# Fitting an antibody to a mixed acidic and hydrophobic site

How does an antibody cover a surface where acidic side chains lie beside aromatic and aliphatic ones? Burying a hydrophobic group is usually favourable, but burying a carboxylate costs it its water. That is the problem posed by this target, a Paenibacillus protein containing a translation elongation factor EFTu/EF1A C-terminal domain.

Target sequence: MLLLTASISYENVPFNISVKMRPSIDFGNGFSYSGIITPADKIEMFIMNKWYTVDINMFTVDEEVFGSISEMVKKGCIFKMKAGNNVVGRGRIIDFLFIQ

Starting antibody Fv: VH: QVQLVQSGAEVKKPGSSVKVSCKASGYSFTMFSINWVRQAPGQGLEWMGRIGPRKGKTDYNGKFKGRVTITADKSTSTAYMELSSLRSEDTAVYYCARRNLDSGGLAYWGQGTLVTVSS VL: DIVMTQTPLSLPVTPGEPASISCRSSKSLLNIYGYVTLYWYLQKPGQSPQLLIYQVSDRASGVPDRFSGSGSGTDFTLKISRVEAEDVGVYYCAQKLRYTITFGGGTKVEIK

Here is the predicted structure of the unmutated complex.
Amino acid sequence: MLLLTASISYENVPFNISVKMRPSIDFGNGFSYSGIITPADKIEMFIMNKWYTVDINMFTVDEEVFGSISEMVKKGCIFKMKAGNNVVGRGRIIDFLFIQ
Amino acid sequence: QVQLVQSGAEVKKPGSSVKVSCKASGYSFTMFSINWVRQAPGQGLEWMGRIGPRKGKTDYNGKFKGRVTITADKSTSTAYMELSSLRSEDTAVYYCARRNLDSGGLAYWGQGTLVTVSS
Amino acid sequence: DIVMTQTPLSLPVTPGEPASISCRSSKSLLNIYGYVTLYWYLQKPGQSPQLLIYQVSDRASGVPDRFSGSGSGTDFTLKISRVEAEDVGVYYCAQKLRYTITFGGGTKVEIK
């Protein structure tokens, strides 16, 4: 299991985004990963083009998957957020922890 | 199009061993574990173990530890499950399965391999 | 060790009517990170199992919205709002702890 602390912003979307939405996370390796996003502050919606500190639980990243992405999962690295094939935002890794 | 294609049905005598293969295609074989799940006739699903092909790391259900050996061949993208000291209770359909990235659940299953253990 | 217990074992249903399947774990499935790895699978007659639900309530790709999952802690439910003939088979709940997967005993859904 991969836990991220990240700064994220939803962009290129017509509406504010519910905190319950689960975007795909793309580290730039051609794969998209599910993530459960929990904002640091108690909010119900992300406002477009505003930055938020969040925790992201990437529950599908096990030892095998992490071994393939570990070079891309570093402090300061940028990732895209996607809904289907559409990029709906971006983020920057603040910290991470891989738990077996 | 992820596919898991298993070897054919086998009939075995008690005390012998069986080795079932699972050939993977349509994805990077070393990125995902292969899980093995069996189902005795009229019974439920039972997880047997898994292998991570990158490092060959295995984890087994303690019920089978000592009798089951799971291996992988990266050059052929094939996983193997070998069950030794077969008993009549080992008569089952044996499945290989792989997780997907969206759910973490076993989204891709082989067709199953019937192993019959009879004297 | 975690034990997954399903009820009922057999569930005869009339087409068009709702169905409900219970799954109970011997320990809380909520981890310290606030999430639960609970799955539902369907095995139709003569087929390999297929994933229906993950994370308690999320439908897998291609699963109709008549299927819904709910629950928390130790008690989980799969509901079918209007059973169709194609929904017959054996339903399994499952949990994942690290690499270990534990299945429930199964619930056979049949048309009566």
């Amino acid at each position: 299991m991969l836990l991220l602390t990240a700064s994220i912003s939803y962009e290129n979307v017509p509406f504010n985004i519910s905190v319950k939405m689960r975007p795909s996370i793309d580290f730039g390796n051609g794969f998209s990963y599910s993530g459960i996003i929990t904002p640091a502050d108690k909010i119900e919606m992300f406002i477009m083009n505003k930055w938020y500190t969040v925790d992201i639980n990437m529950f599908t990243v096990d030892e095998e998957v992490f071994g393939s992405i570990s070079e891309m999962v570093k402090k300061g690295c940028i990732f895209k957020m996607k809904a289907g094939n559409n990029v709906v935002g971006r983020g920057r890794i603040i910290d991470f922890l891989f738990i077996q | 199009q992820v596919q898991l294609v298993q070897s054919g049905a086998e009939v075995k005598k008690p005390g012998s061993s069986v080795k079932v293969s699972c050939k993977a295609s349509g994805y990077s074989f070393t990125m995902f574990s292969i899980n093995w799940v069996r189902q005795a006739p009229g019974q439920g699903l039972e997880w047997m173990g898994r292998i991570g092909p990158r490092k060959g790391k295995t984890d087994y259900n303690g019920k089978f530890k000592g009798r089951v050996t799971i291996t992988a061949d990266k050059s052929t993208s094939t996983a193997y499950m070998e069950l030794s000291s077969l008993r009549s209770e080992d008569t089952a359909v044996y499945y290989c399965a792989r997780r997907n990235l969206d759910s973490g659940g076993l989204a891709y299953w082989g067709q199953g391999t019937l192993v019959t253990v009879s004297s | 060790d975690i034990v997954m217990t399903q009820t009922p074992l057999s569930l005869p249903v009339t087409p068009g009517e709702p169905a409900s399947i219970s799954c109970r774990s011997s320990k809380s499935l909520l981890n310290i990170y606030g999430y639960v790895t609970l799955y539902w699978y369907l095995q139709k007659p003569g087929q390999s199992p297929q994933l229906l639900i993950y994370q308690v309530s999320d439908r897998a790709s291609g699963v109709p919205d008549r299927f819904s999952g709910s629950g928390s802690g130790t008690d989980f439910t799969l509901k079918i709002s209007r059973v169709e003939a194609e929904d017959v088979g054996v339903y399994y709940c499952a949990q994942k702890l690290r690499y270990t997967i534990t299945f429930g005993g199964g619930t056979k859904v049949e048309i009566k």

None of these antibodies has been made or tested; all structures and outcomes are computed. Numbering is sequential along each chain. H: and L: mark heavy- and light-chain residues, and unprefixed residues are the target's. Each step starts from the best design so far and is compared with it.

## H:Leu101Arg/L:Tyr54Ile/L:Tyr99Phe

Q: Does this variant gain or lose affinity?

A: It loses much of its predicted affinity and is dropped. Originally, H:Leu101 in CDR-H3 nestles against Phe31, Tyr33 and Val65, framework L:Tyr54 meets Phe59, and L:Tyr99 hydrogen-bonds to Glu63. The variant cannot be placed reliably. Charge in a hydrophobic patch is one plausible cause.

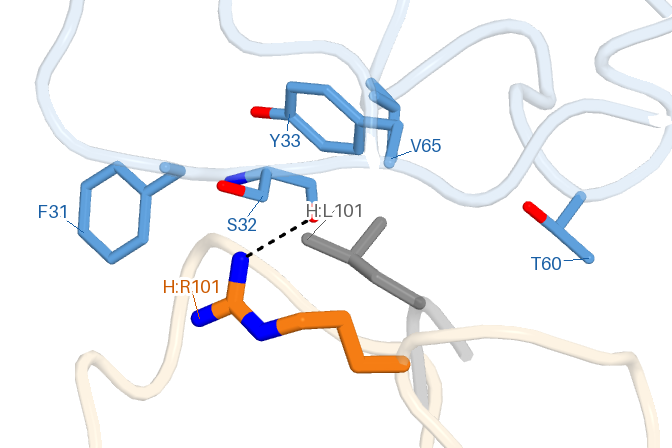
H:Leu101Arg beside Phe31, Tyr33 and Val65, with the old side chain gray, the new one orange and target residues blue. Dashes in these pictures mark polar contacts in a single prediction; the text counts only contacts that most of the models share.

## H:Ser33Asn/L:Tyr99Arg

Q: How does this pair affect the bound state?

A: The modelled complex is greatly destabilised, so neither edit stays. H:Ser33 grazes Asp62 and Glu64, while L:Tyr99 in CDR-L3 contacts Asp62 and Glu63. Although arginine seems suited to these acids, no dependable pose emerges to explain the loss.

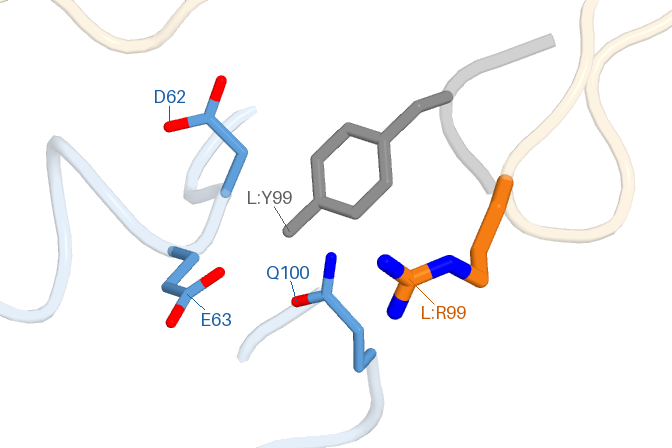
L:Tyr99Arg near Asp62, Glu63 and Gln100.

## H:Ser28Pro

Q: Does this edit undermine what the antibody already does well?

A: No, it builds on it, improving predicted binding, and is kept. The CDR-H1 serine has no lasting contact, whereas proline rests against Phe31. Its nonpolar ring probably suits the aromatic surface, outweighing the contact L:Tyr35 loses with Met1.

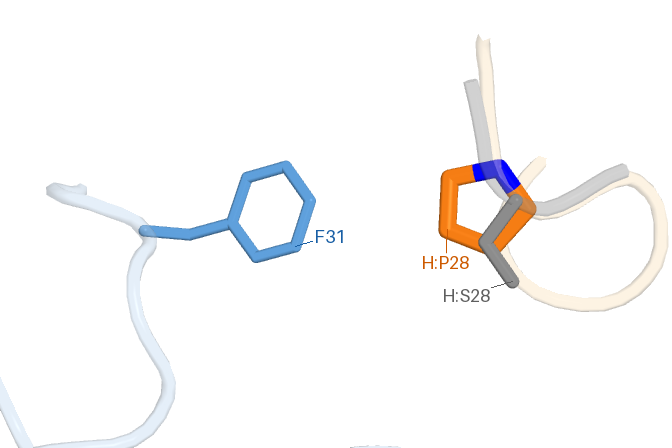
H:Ser28Pro beside Phe31.

## H:Met31Phe/H:Lys57Arg/H:Asn100Ser/H:Asp102Glu

Q: Would swapping these in be an upgrade?

A: Yes, a predicted upgrade, and all carry forward. H:Phe31 retains methionine's contacts with Phe31 and Ser68, though not Tyr33, and neighbouring H:Phe32 now reaches Phe31. H:Arg57 keeps the Glu63 salt bridge and adds packing. H:Ser100 still skims Thr60, and H:Glu102 preserves a backbone hydrogen bond to Ser34. Aromatic clustering may help, but no single edit earns the credit.

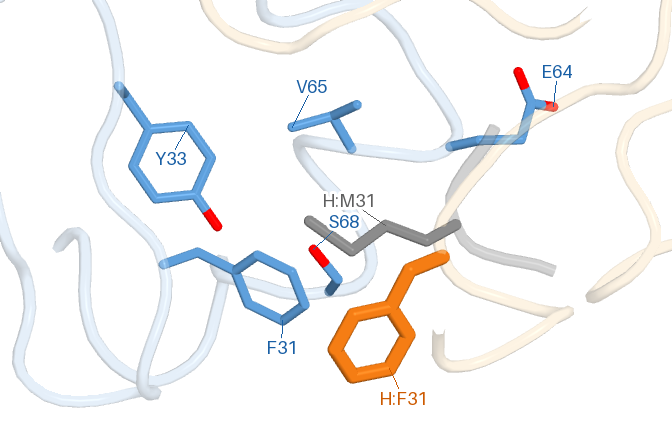
H:Met31Phe with Phe31, Tyr33 and Ser68.

## H:Gly52Asn

Q: Can this variant out-bind the best design so far?

A: No, it is predicted to fall far short, and glycine stays. Either CDR-H2 residue only brushes Glu64. Elsewhere, polar contacts form with Glu64 and Asp62, but packing is lost, including H:Phe32 against Val65. A side chain here may distort the surrounding loops.

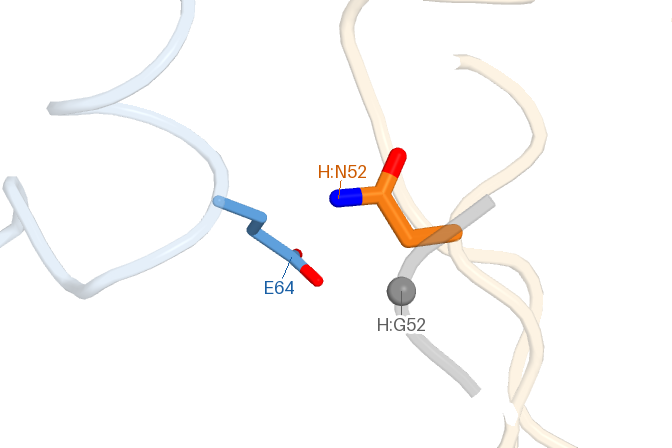
H:Gly52Asn near Glu64.

## H:Arg99His

Q: Would this edit help or hurt the interaction?

A: It helps in the model and is kept. Arginine in CDR-H3 forms a salt bridge with Asp62 and hydrogen-bonds to the Thr60 backbone; histidine touches both only lightly. Meanwhile, H:Phe31 gains a backbone hydrogen bond with Val65, and L:Tyr35 meets Phe59. The shorter side chain may let other loops settle closer.

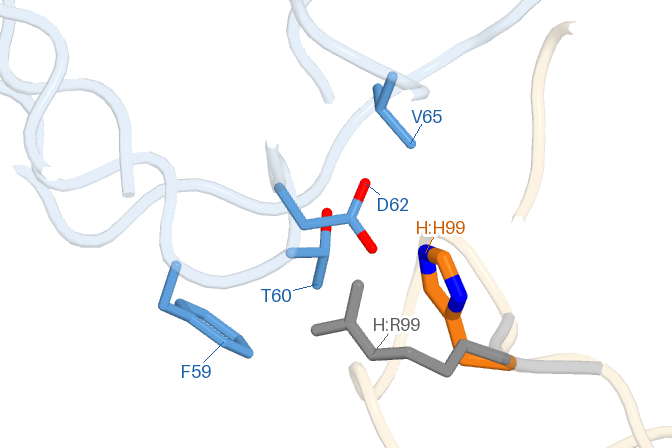
H:Arg99His with Thr60, Asp62 and Val65.

## H:Ser100Asn/H:Ser103Gln

Q: Is affinity gained or lost with this pair?

A: Predicted affinity drops sharply, so both serines remain. Before and after, these CDR-H3 positions hardly reach the target around Phe59 and Thr60. Contacts even appear elsewhere, with Glu64 and Ser24, leaving the loss unexplained.

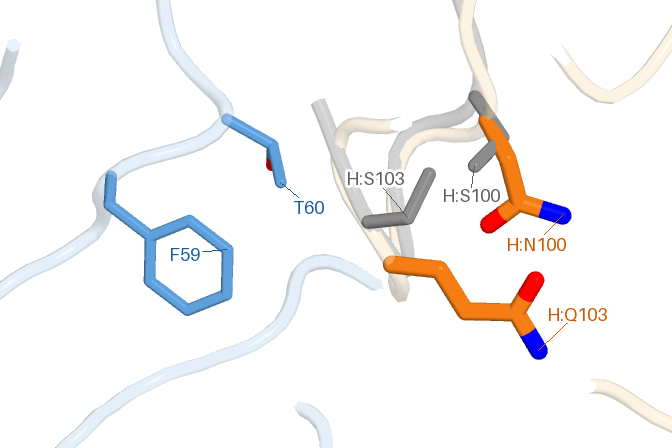
H:Ser100Asn/H:Ser103Gln near Phe59 and Thr60.

## H:Phe32Val/H:Arg54Pro

Q: What do these edits do to the bound state?

A: They strongly destabilise the computed complex and are discarded. H:Phe32 lies against Phe31 and Val65, and H:Arg54 hydrogen-bonds to the Glu63 backbone. The variant's placement is uncertain, but valine may be too short, and proline cannot donate that bond.

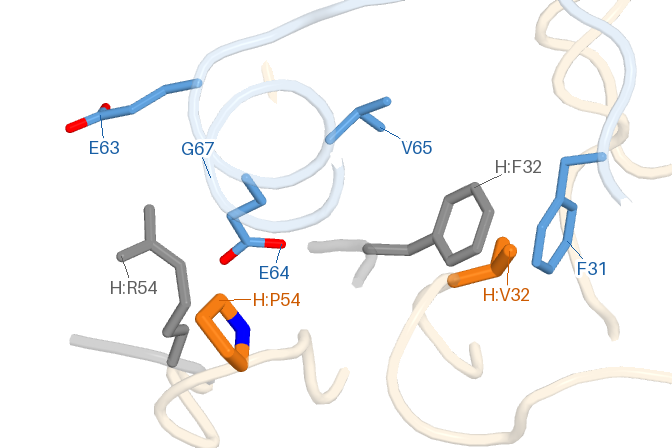
H:Phe32Val/H:Arg54Pro with Phe31, Glu63 and Val65.

## H:Phe32Trp/L:Tyr54Leu

Q: Does this pair undermine the existing interface?

A: Yes, predicted binding suffers badly, and neither edit is kept. The original rings cover Phe31, Val65 and Phe59; the variant finds no convincing arrangement. Tryptophan may crowd its site, or leucine may match Phe59 poorly.

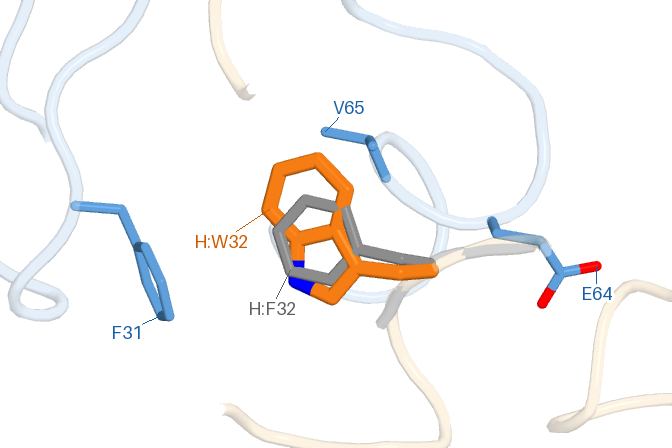
H:Phe32Trp laid onto the earlier design's pose, near Phe31 and Val65.

## H:Pro53Ser/H:Glu102Pro/H:Gly104Leu

Q: Would this combination upgrade binding?

A: No, it is a steep predicted downgrade and is dropped. H:Pro53 and H:Gly104 make only glancing contacts, while the H:Glu102 backbone bonds to Ser34. Without a trustworthy new pose, one can only infer that exchanging prolines and glycine disturbs loop shape.

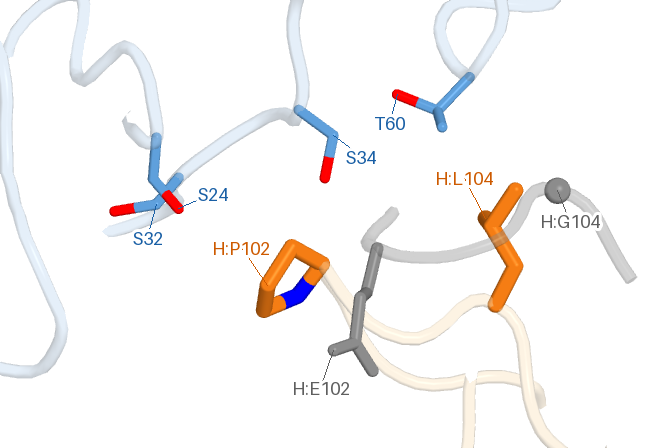
H:Glu102Pro/H:Gly104Leu near Ser34 and Thr60.

## H:Leu106Phe/L:Tyr99Lys

Q: Can this variant bind more tightly than the best design so far?

A: Yes, it is predicted to, and both edits stay. L:Lys99 gives up tyrosine's contacts with Asp62 and Glu63, and neither residue at H:106 steadily touches the target. The benefit may be indirect, since H:Ser33 gains a hydrogen bond to Asp62, while H:Pro53 and H:Arg57 settle against Glu64 and Glu63, respectively.

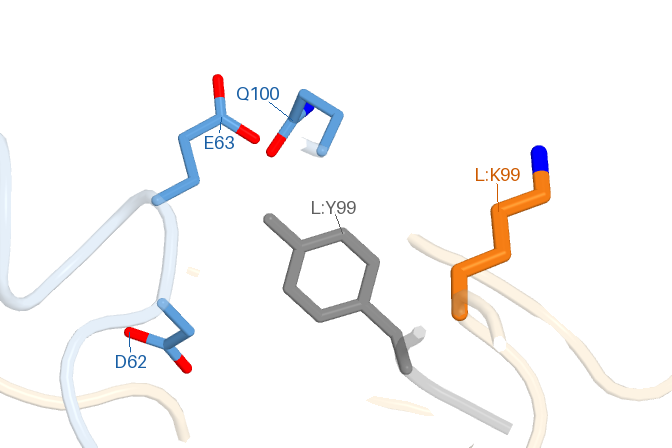
L:Tyr99Lys with Asp62, Glu63 and Gln100.

## H:Leu101Phe/H:Ser103Gln/L:Tyr35Phe

Q: Do these edits help or hurt?

A: They hurt predicted binding severely and are rejected. H:Leu101 combines hydrophobic packing with backbone bonds to Ser34 and Thr60, H:Ser103 is peripheral, and L:Tyr35 meets Ile36 and Asn57. The new geometry is unresolved, though phenylalanine may not fit leucine's space.

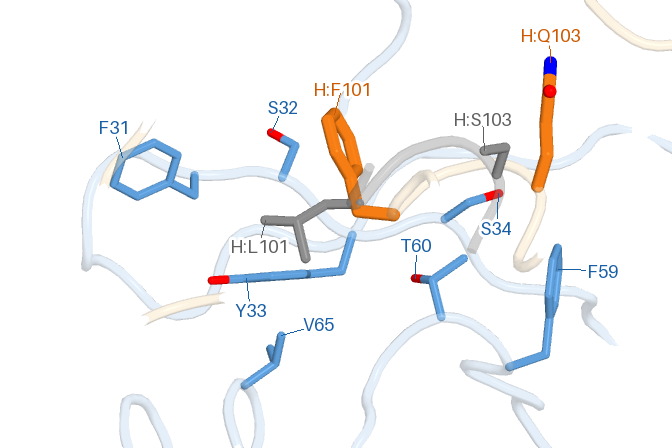
H:Leu101Phe/H:Ser103Gln with Phe31, Tyr33, Thr60 and Val65.

## H:Ser33Ala/H:Ala107Val/L:Ile101Trp

Q: Does affinity rise or fall with this set?

A: Predicted affinity rises, and the set carries forward. Alanine forfeits serine's hydrogen bond to Asp62, L:Tyr35 leaves Ile36, and the other edited positions have no persistent target contact before or after. The contacts do not explain the gain; packing within the antibody might.

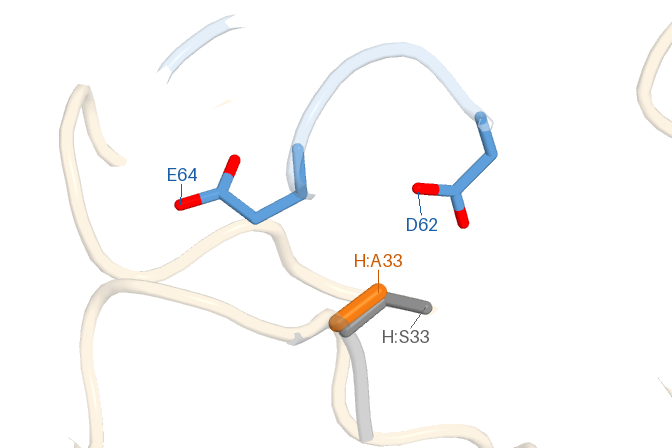
H:Ser33Ala near Asp62 and Glu64.

## H:Pro53Gly/L:Tyr54His

Q: How does the bound state respond to this pair?

A: It is heavily destabilised in the model, so the pair is dropped. Glycine trades proline's packing against Glu64 for a backbone hydrogen bond, and histidine loses tyrosine's hold on Phe59. Lost packing and a looser loop could both contribute.

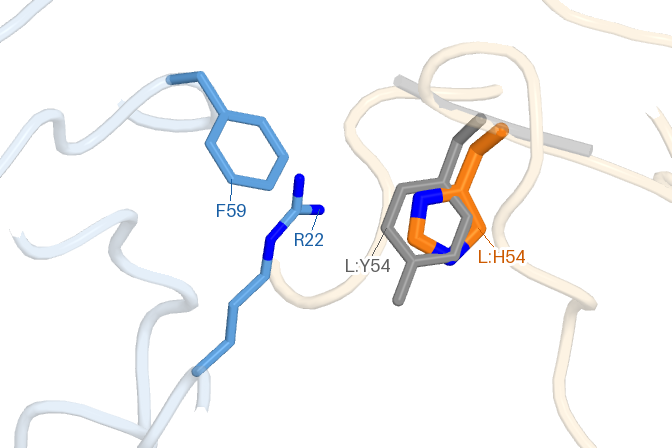
L:Tyr54His near Arg22 and Phe59.

## H:Phe32Tyr/H:Leu101Met/L:Asn31Asp/L:Arg98Pro

Q: Do these edits undermine the best design so far?

A: Yes, predicted binding is far weaker, and none stays. H:Phe32 and H:Leu101 share Phe31 and Val65, while L:Asn31 and L:Arg98 merely skirt Met1 and Gln100. No clear pose results. The hydrophobic patch may resist even conservative edits, though the light-chain changes could be responsible.

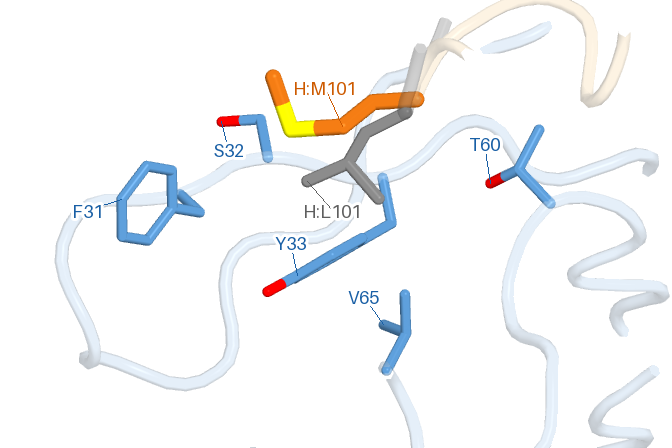
H:Leu101Met beside Phe31, Tyr33 and Val65.

## H:Phe31Lys/L:Asp58Trp/L:Lys99His

Q: Suppose these are swapped in. Is that an upgrade?

A: No, the prediction is more of a wash, and they are not adopted. H:Lys31 keeps Ser68 but loses Phe31. L:Trp58 replaces the Arg22 salt bridge with packing against Arg22, Ile36 and Phe59. L:His99 exchanges a Gln100 contact for a hydrogen bond to Glu63. Gains and losses may cancel.

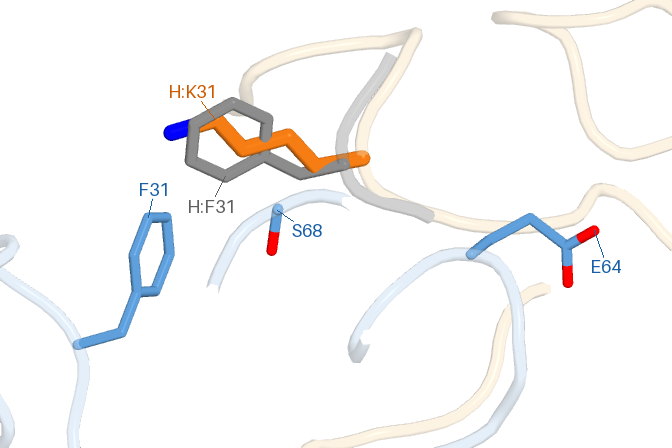
H:Phe31Lys with Phe31, Glu64 and Ser68.

## L:Tyr33Trp/L:Lys96Phe/L:Arg98Glu

Q: Can this variant out-bind the best design so far?

A: No, it falls far short in the prediction and is discarded. In CDR-L1, tryptophan keeps tyrosine's contacts with Met1, Leu3 and Ile99 but misses Leu97. The CDR-L3 edits lose faint contacts with Asp62 and Gln100 and remove positive charge, which may matter near an acidic surface.

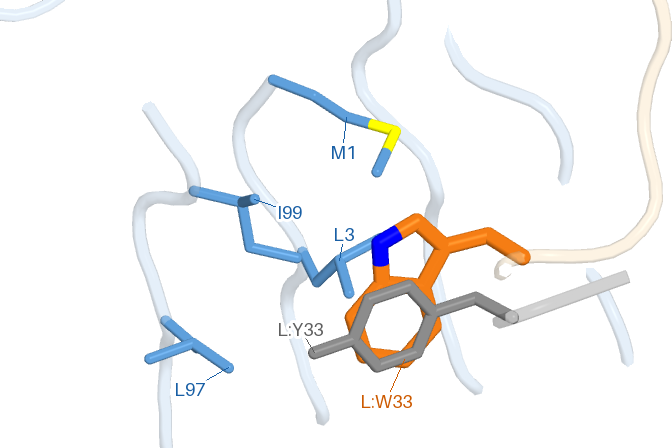
L:Tyr33Trp with Met1, Leu3, Leu97 and Ile99.

## H:Gly52Ile/H:Glu102Pro/L:Tyr33Pro

Q: Would this set help or hurt the interaction?

A: It is expected to hurt greatly and is not kept. H:Gly52 sits by Glu64, H:Glu102 bonds to Ser34, and L:Tyr33 covers the patch around Leu3. The variant has no reliable pose. Isoleucine may strain CDR-H2, while the prolines may disrupt backbone bonding and hydrophobic cover.

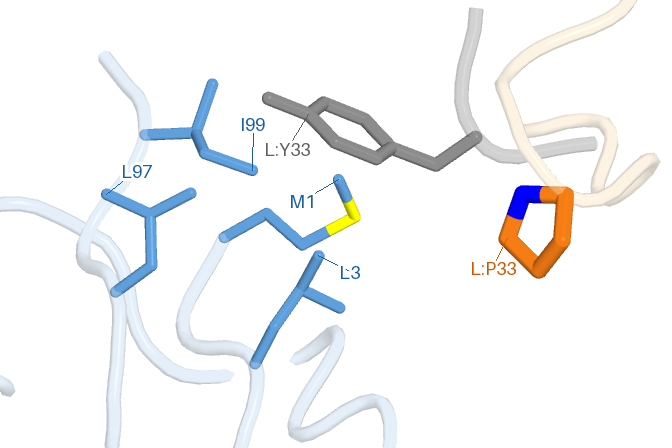
L:Tyr33Pro laid onto the earlier design's pose, near Met1, Leu3, Leu97 and Ile99.

## What this target wants

The best design overall carries H:Ser28Pro, H:Met31Phe, H:Ser33Ala, H:Lys57Arg, H:Arg99His, H:Asn100Ser, H:Asp102Glu, H:Leu106Phe, H:Ala107Val, L:Tyr99Lys and L:Ile101Trp. It is predicted to bind far better than the start, with a confidently modelled interface.

Final sequence: VH: QVQLVQSGAEVKKPGSSVKVSCKASGYPFTFFAINWVRQAPGQGLEWMGRIGPRKGRTDYNGKFKGRVTITADKSTSTAYMELSSLRSEDTAVYYCARHSLESGGFVYWGQGTLVTVSS VL: DIVMTQTPLSLPVTPGEPASISCRSSKSLLNIYGYVTLYWYLQKPGQSPQLLIYQVSDRASGVPDRFSGSGSGTDFTLKISRVEAEDVGVYYCAQKLRKTWTFGGGTKVEIK

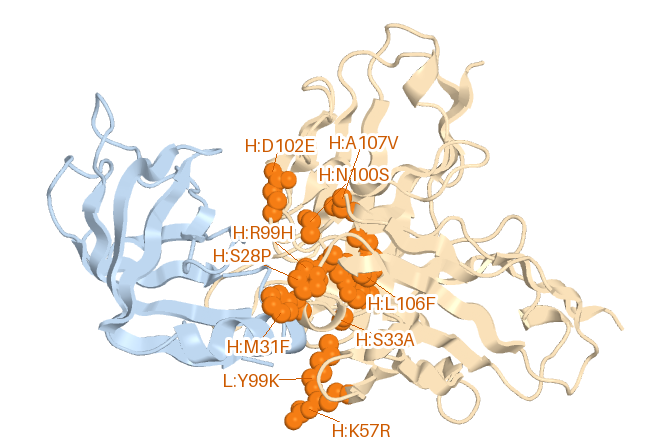
The final complex, with the target pale blue, the antibody pale orange and side chains that differ from the start as orange spheres.

The predictions favor nonpolar cover around Phe31, Tyr33 and Val65, supplied by H:Pro28, H:Phe31, H:Phe32 and H:Leu101. They also favor keeping L:Tyr33 over Met1, Leu3, Leu97 and Ile99, and L:Tyr54 against Phe59.

In the modelled polar interface, the CDR-H3 backbone bonds to Ser34 and Thr60, H:Arg57 pairs with Glu63, and L:Asp58 pairs with Arg22. Not every acid needs a salt bridge: histidine, which ends up bonded to the Thr60 backbone, is favored over arginine at H:99.

The predictions argue against enlarging H:Gly52. They also disfavor proline at H:102 and replacing H:Phe32, H:Leu101, L:Tyr33 or L:Tyr54, though less certainly, because those edits always come with others.